The target is putative 2'-deoxynucleoside 5'-phosphate N-hydrolase 1.

Target sequence: MNFYFAGAIRGGRDDAEIYRNIIEFLQSRGTVLTEHVGDETLLQEEQSLSEKEIYARDMRWLEEADLLIAEVSTPSLGVGYELAVAEKLNIPCLCLFRNNKNNSLSAMIAGNSFFKVIVYTSLKEVEKYISHSLQKFFDSKSQINPFS

Starting antibody Fv, numbered sequentially along each chain: VH: QVQLVESGGGVVRPGRSLRLSCAASGFTISSHSMNWVRQAPGKGLEWVAYIRPSNGQKYYRDSVKGRFTISRDDSKNTLYLQMNSLRTEDTAVYYCARPLIPMKKSRQNPNDPEVWGLGTTVTVSS VL: DIVMTQSPLSLSVTPGEPASISCRSSQSLLGFPSSNVPDWYLQKPGHSPQLLIYLDTQRASGVPDRFSGSGSGTEYTLKISRVEAEDVGVYYCMQHNFGRLTFGQGTKLEIK

The predicted pose of the binder on its target:
């Protein structure tokens, strides 16, 4: 199982901790192609790559992904782009949105029925939903969208 | 340890069919995109078909659409190329290939390097 | 589809001298999903193709540092700083676009 995790790299300390916890959970279930999103040391090592190389690498990863998991609480142009590419590749997408404060989810994500949006308040809710979805995926031998 | 082994090539007349097989070992074939690439005698490399991991979405070069079908059997860990209505211009060595995944480093899952088989020869002649 | 055009198609080089192979795409490799930068392959006589360079500039495992890739937009180059006898074969550039792969015509490198 290959996961592509998408999150806002400039999202601040709270976002980084949430991303790391989700990535660690996904790593217990398979390979996370984008594990660097939750690891500041790995993000710093990217400084040796040009923007062109980073883009090309990430697109190659996305092509190899079984599922895309996006944390969309903090707006990010990169996450939006990755979601659009995933839709074009017919990769099932789960969008995780924290329902707190006065934030709102972009209509470009919320209004697109290809994306499964889950509003959550705790990481345990996310882990439960993903665990259930993965069981459906394995039982169906990859024949269905596990988020539908 | 990772290997791809093609089989099923042979000599056939135009209009006939062949099924090529590519047995994978050392990895799960459904976890990777997979390709068929061919090379006519004395010619360059030519991509034929591609299948994505998981949902198995399939792509073909225009000259083989409707005649060739890429597929896999996950229980046998094997990739297939069903070639129908063969033409003389389909004569080639056929390779199966697993593309490189450019992993910066998965400390838990190191590199998925590119892998090619040795090829199987298809000759279409009267 | 993107067409990849290699130049030259044949190259004869004295051992120890540099070699350069260019590859031109019919359109920019940047800005398309699943499409960006070429990979470079070597097919030695009687062997399957092997990856040399991926993501334009990154050497595959075990590839000597005398091989380097560069370029941008529609123009890309593979350079060999000092050609050795083991470098004989046919070199291909390849682009990756929406699950479609396109190879250049190949460049045959021979030792003079």

All structures and outcomes here are computed predictions of the binding interface, not measurements.

The first variant changes heavy-chain arginine 52 to lysine and proline 53 to arginine, in CDR-H2. Arg52 hydrogen-bonds to the target backbone at Glu63 and Ala65 and rests on Ile91, while Pro53 lies against target Glu64. Predicted affinity is about the same, so the starting design remains the running best. Lys52 merely leans on target Glu63, but Arg53 meets target Asn2 and forms a salt bridge with Asp66, which may offset the lost hydrogen bonds.

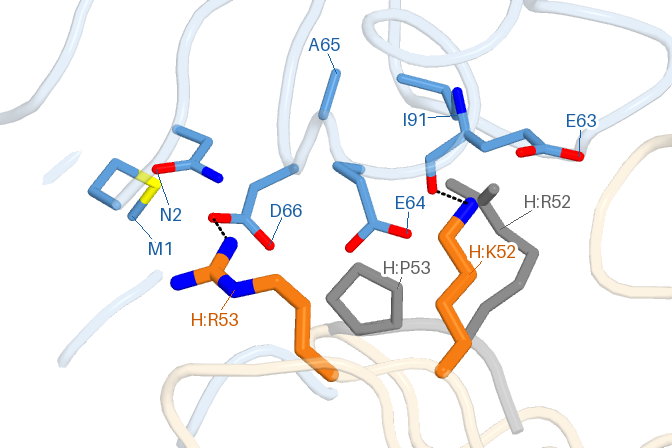
Heavy-chain arginine 52 to lysine and proline 53 to arginine, with old side chains gray, new ones orange, and target residues including Asn2, Glu63, Glu64 and Asp66 blue. These views use one predicted model apiece and draw its polar contacts as dashes; some don't hold up in repeat predictions, and the text doesn't count them.

The next variant pairs heavy-chain serine 106 to arginine in CDR-H3 with light-chain leucine 30 to arginine in CDR-L1. Ser106 grazes target Glu35, and Leu30 rests on target Lys52. The prediction hardly moves, and neither mutation is kept. Arg106 only brushes target Leu42 and Glu45, and Arg30 has no lasting partner, so the added charges probably contribute little.

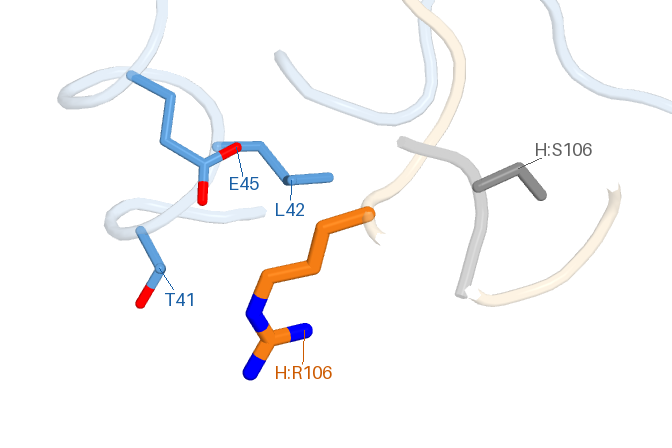
Heavy-chain serine 106 to arginine near target Thr41, Leu42 and Glu45, with the old binder overlaid on the new pose.

Heavy-chain serine 30 to glutamate alters a CDR-H1 residue with no consistent target contact. By the model, binding is about as likely as before, and serine stays. Glutamate finds no partner either, which suggests that this position lies outside the interface.

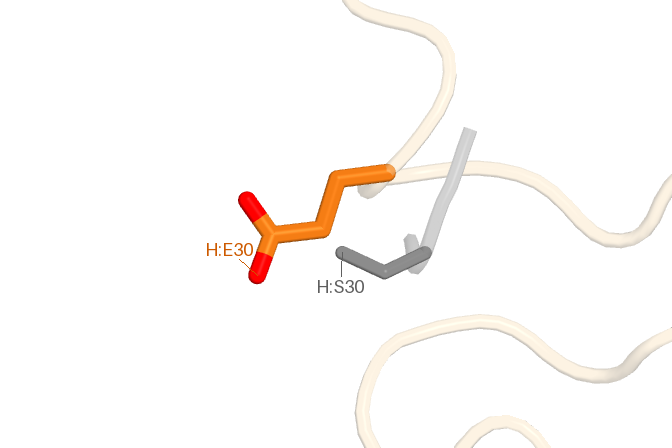
Heavy-chain serine 30 to glutamate, with no target residue near enough to draw.

In CDR-H3, heavy-chain arginine 107 to lysine replaces a side chain that skims target Glu35 and Asp39. The variant comes out level and is set aside. Lys107 makes no stable contact, but there was apparently little to lose.

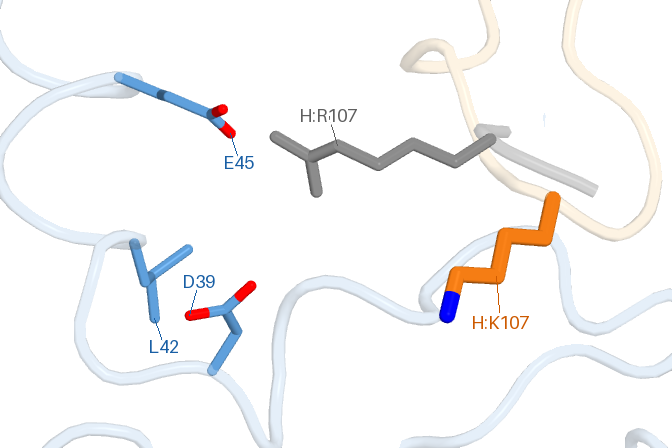
Heavy-chain arginine 107 to lysine, with target Asp39, Leu42 and Glu45.

Heavy-chain histidine 32 to arginine changes a CDR-H1 residue that only just reaches target Glu64. This variant comes out ahead in the prediction and becomes the running best. Arg32 forms a salt bridge with that glutamate, and heavy-chain Ile101 gains contact with target Leu33. Arginine is longer than histidine and reliably positive, which probably turns a marginal contact into a useful charge pair.

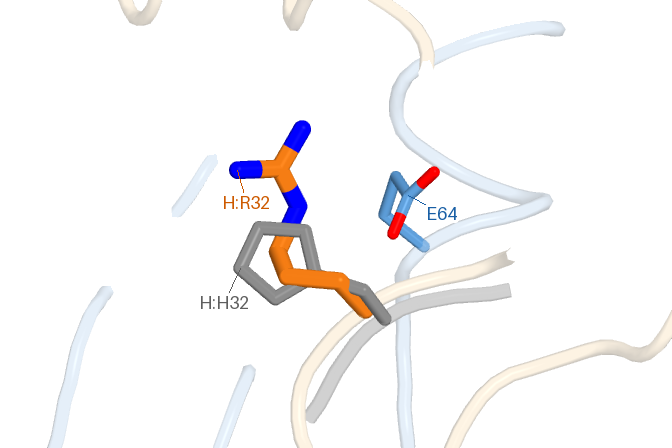
Heavy-chain histidine 32 to arginine beside target Glu64.

Light-chain histidine 96 to lysine, in CDR-L3, replaces a ring that touches and hydrogen-bonds to target Glu63. Predicted affinity is essentially unchanged, so histidine stays. Lys96 makes a salt bridge with the same glutamate. Trading one good polar contact for another seems to add little.

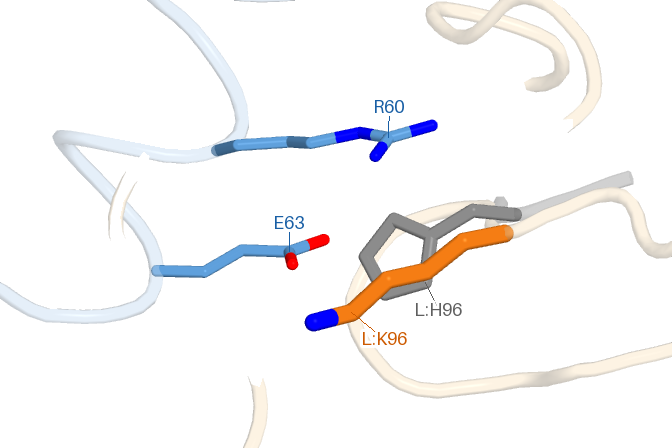
Light-chain histidine 96 to lysine, with target Arg60 and Glu63.

Another variant combines heavy-chain arginine 107 to leucine with light-chain aspartate 39 to arginine in CDR-L1. Arg107 brushes target Glu35, while Asp39 has a salt bridge with target Arg60. The model finds no real difference, and the running best stands. Leu107 has no regular partner, and Arg39 puts a positive charge beside target Arg60. That should be unfavorable, and although contacts shift elsewhere, they do not clearly explain why it is tolerated.

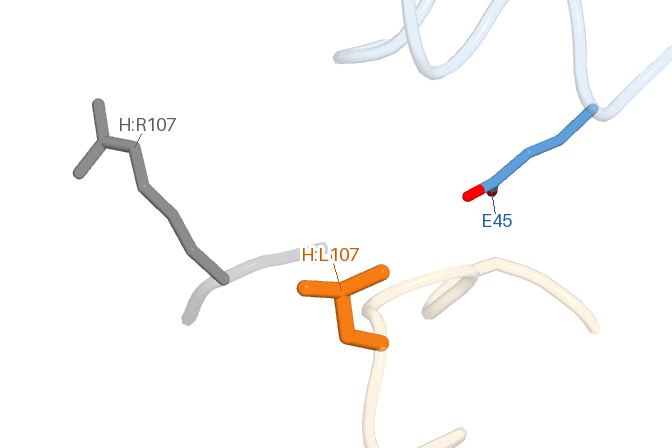
Heavy-chain arginine 107 to leucine near target Glu45, with the old binder overlaid on the new pose.

Heavy-chain serine 106 to tyrosine comes with light-chain valine 37 to lysine in CDR-L1. In the running best, Ser106 hydrogen-bonds to target Glu35. Val37 sits against target Lys52 and Ala56, and its backbone bonds to Arg60. Predicted affinity is far lower, and both mutations are dropped. Tyr106 lies on target Glu45 and Lys37 keeps the valine's neighbors, but both hydrogen bonds vanish, as do CDR-L2 contacts with target Glu53 and Arg57. The bulky ring, or a lysine in an already positive patch, could be responsible.

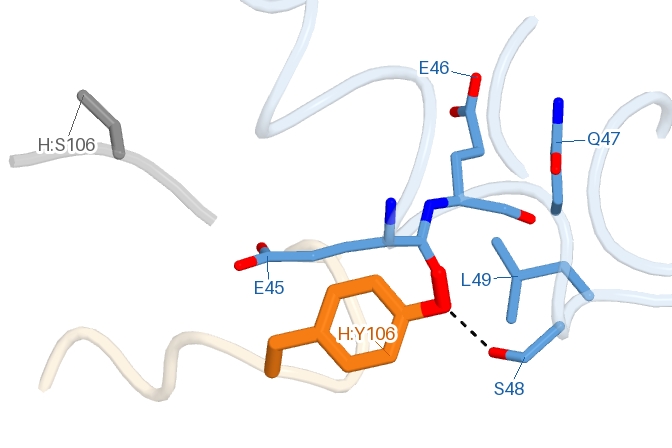
Heavy-chain serine 106 to tyrosine near target Glu45 through Leu49, with the old binder overlaid on the new pose.

Heavy-chain proline 102 to glutamate changes a CDR-H3 residue that rests on target Arg57 and Arg60 and bonds through its backbone to Trp61. The two designs roughly tie in the prediction, so proline remains. Glu102 preserves the Arg57 contact and the backbone hydrogen bond, which may matter more than the proline ring.

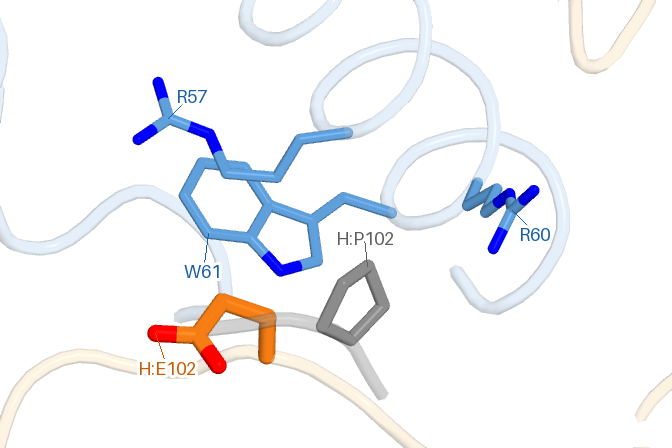
Heavy-chain proline 102 to glutamate, with target Arg57, Arg60 and Trp61.

In CDR-H2, heavy-chain serine 54 to alanine removes a hydroxyl that hydrogen-bonds to target Asp66. Modelled affinity holds steady, and the mutation is not kept. Ala54 still touches the aspartate. The bond may be worth little because water can satisfy the same groups.

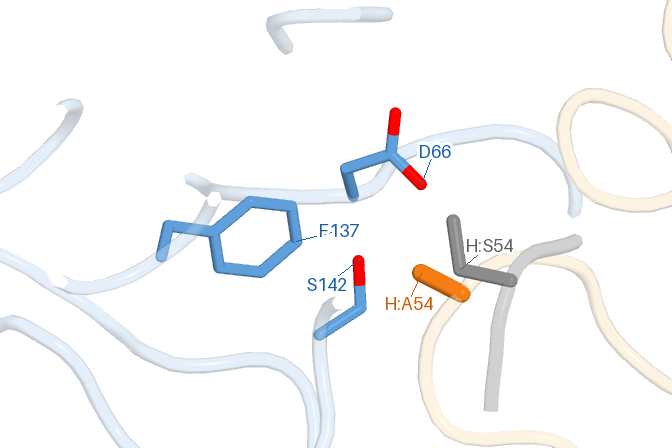
Heavy-chain serine 54 to alanine, with target Asp66, Phe137 and Ser142.

Heavy-chain isoleucine 101 to threonine alters a CDR-H3 side chain nestled against target Leu33 and Glu64. The variant is less likely to bind, by the model, and isoleucine stays. Thr101 loses both contacts and only grazes target Trp61. Being smaller and more polar, it probably leaves this spot underfilled.

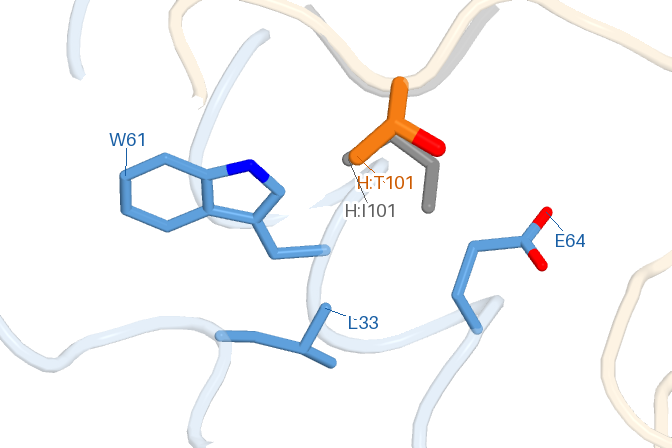
Heavy-chain isoleucine 101 to threonine, with target Leu33, Trp61 and Glu64.

Next come heavy-chain glutamine 57 to isoleucine in CDR-H2 and light-chain phenylalanine 98 to isoleucine in CDR-L3. Both old residues touch target Leu89. Phe98 also contacts target Met59, Glu63 and Val85, with a backbone hydrogen bond to Glu63. Predicted affinity is higher, and both mutations join the running best. The two isoleucines meet target Leu89, Ile98 still touches target Met59 and Glu63, and heavy-chain Arg52 and Asn55 gain bonds to the target backbone. Branched nonpolar side chains may fit better around the leucine, though neither mutation can be credited alone.

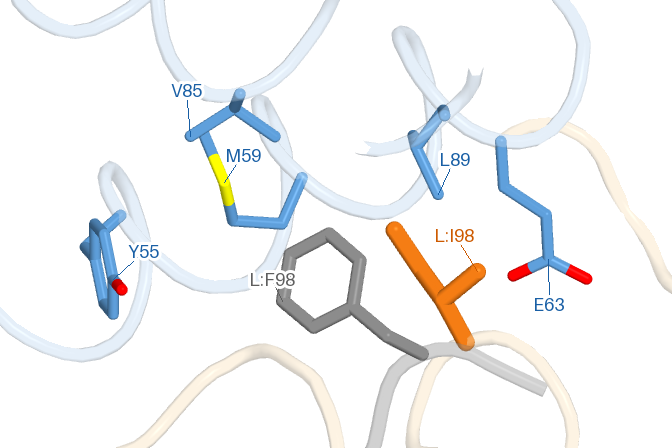
Light-chain phenylalanine 98 to isoleucine, with target Met59, Glu63, Val85 and Leu89.

Heavy-chain serine 33 to lysine replaces a small CDR-H1 residue that hydrogen-bonds to target Glu63 and Glu64. In the prediction it comes out behind, so serine is retained. Lys33 forms a salt bridge with target Glu63 but keeps only the backbone bond to Glu64, and heavy-chain Asn55 and Ile57 lose their hold on target Leu89. The longer side chain may displace the neighboring loop despite its complementary charge.

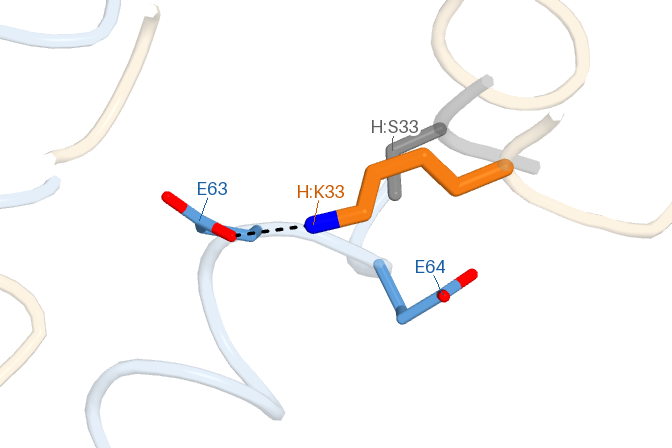
Heavy-chain serine 33 to lysine beside target Glu63 and Glu64.

Heavy-chain tyrosine 50 to asparagine in CDR-H2 is paired with light-chain leucine 55 to asparagine in CDR-L2. Tyr50 touches and hydrogen-bonds to target Glu63, while Leu55 lies across target Ala56, Arg57 and Arg60. The model rates this variant much less likely to bind, and it is discarded. Asn50 loses steady contact, and Asn55 touches target Ala56 and bonds to Arg60 without covering the two arginines. Lost packing at either site, or both, is the likely cost.

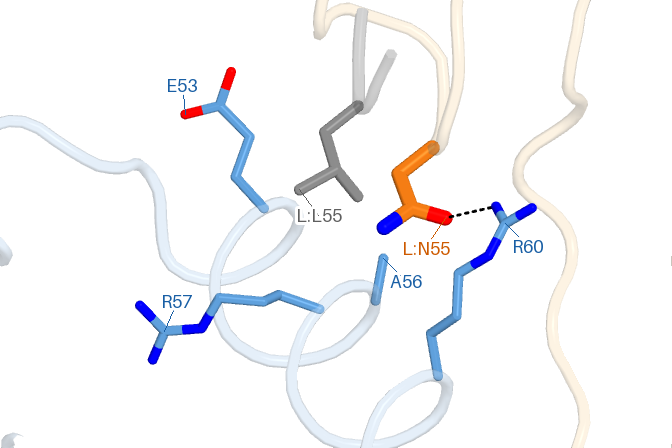
Light-chain leucine 55 to asparagine, with target Glu53, Ala56, Arg57 and Arg60.

Two light-chain mutations follow, proline 33 to glycine in CDR-L1 and aspartate 56 to asparagine in CDR-L2. Pro33 rests on target Tyr55 and Met59, and Asp56 sits near target Glu53, which is also negative. The pair comes out ahead in the prediction and is carried forward. Gly33 scarcely reaches target Tyr55, whereas Asn56 touches and hydrogen-bonds to target Glu53. Relief of charge repulsion is a plausible reason, but glycine's flexibility could also contribute.

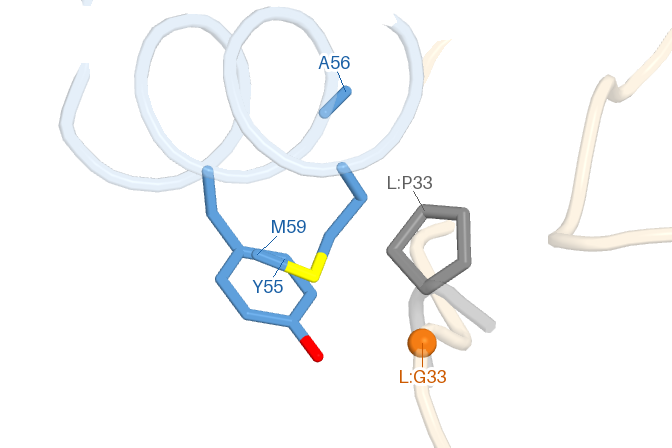
Light-chain proline 33 to glycine, with target Tyr55, Ala56 and Met59.

Light-chain glycine 33 to asparagine is combined with tyrosine 54 to glutamate in the light-chain framework. The old residues lightly touch target Tyr55 and Arg60, respectively. Predicted affinity is lower, leaving the running best unchanged. Asn33 gains a hydrogen bond to target Tyr55, but Glu54 has no stable partner, and heavy-chain Tyr50 loses contact with target Glu63. Either mutation may shift how the antibody sits.

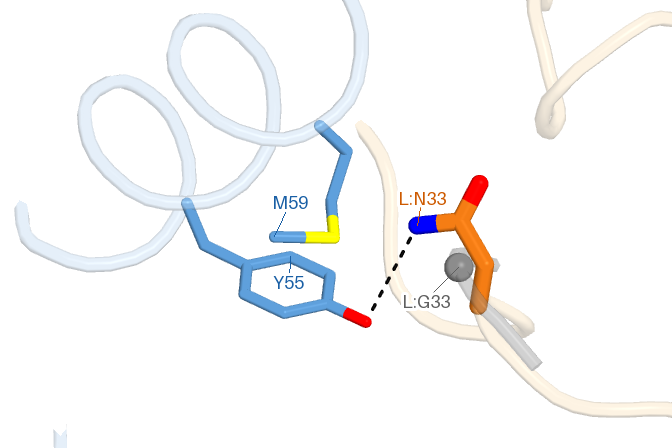
Light-chain glycine 33 to asparagine, with target Tyr55 and Met59.

Heavy-chain arginine 32 to lysine accompanies light-chain leucine 55 to phenylalanine. Arg32 has its salt bridge with target Glu64, and Leu55 covers target Ala56, Arg57 and Arg60. This variant falls far behind in the prediction and is not kept. Lys32 hardly reaches the glutamate, Phe55 retains the leucine's partners, and CDR-H3 loses contact with target Leu33 and Leu49. The missing salt bridge probably matters, although the larger ring may also disturb the fit.

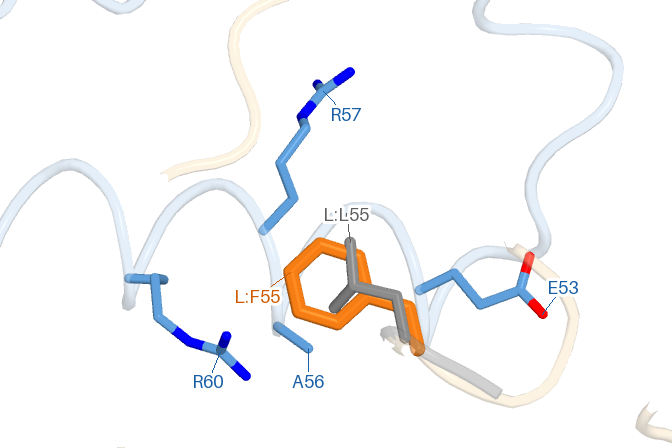
Light-chain leucine 55 to phenylalanine, with target Glu53, Ala56, Arg57 and Arg60.

The best design overall carries heavy-chain histidine 32 to arginine and glutamine 57 to isoleucine, with light-chain proline 33 to glycine, aspartate 56 to asparagine and phenylalanine 98 to isoleucine. Its predicted affinity is far higher than that of the starting design, and its interface is modelled with confidence.

Final sequence: VH: QVQLVESGGGVVRPGRSLRLSCAASGFTISSRSMNWVRQAPGKGLEWVAYIRPSNGIKYYRDSVKGRFTISRDDSKNTLYLQMNSLRTEDTAVYYCARPLIPMKKSRQNPNDPEVWGLGTTVTVSS VL: DIVMTQSPLSLSVTPGEPASISCRSSQSLLGFGSSNVPDWYLQKPGHSPQLLIYLNTQRASGVPDRFSGSGSGTEYTLKISRVEAEDVGVYYCMQHNIGRLTFGQGTKLEIK

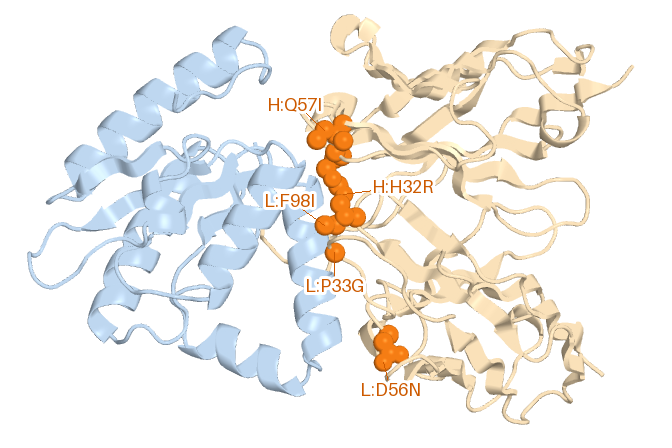
The whole final complex, with the target pale blue, the binder pale orange, and side chains that differ from the start as orange spheres.

Against this target, the predictions favor a binder that surrounds target Glu63 and Glu64 with partners of suitable length: a long, positive arginine at heavy-chain 32, a small, hydrogen-bonding serine at heavy-chain 33 and probably tyrosine at heavy-chain 50. Histidine and lysine serve about equally at light-chain 96.

They also favor aliphatic side chains around that polar center. The clearest case is heavy-chain Ile101 on target Leu33. Paired mutations suggest the same for heavy-chain Ile57 and light-chain Ile98 around target Leu89, and for light-chain Leu55 across target Ala56, Arg57 and Arg60. Near target Glu53, a neutral asparagine at light-chain 56 is preferred, at least alongside light-chain Gly33.

The predictions argue against lysine at heavy-chain 33 and a smaller polar residue at heavy-chain 101. Less certainly, since each comes with a second mutation, they disfavor lysine at heavy-chain 32 or light-chain 37, tyrosine at heavy-chain 106, asparagine at light-chain 33, glutamate at light-chain 54, and asparagine or phenylalanine at light-chain 55. Adding or swapping charged residues at the fringe, at heavy-chain 30, 106 and 107, brings no predicted gain. A new charge appears most useful where it reaches a partner without displacing existing contacts.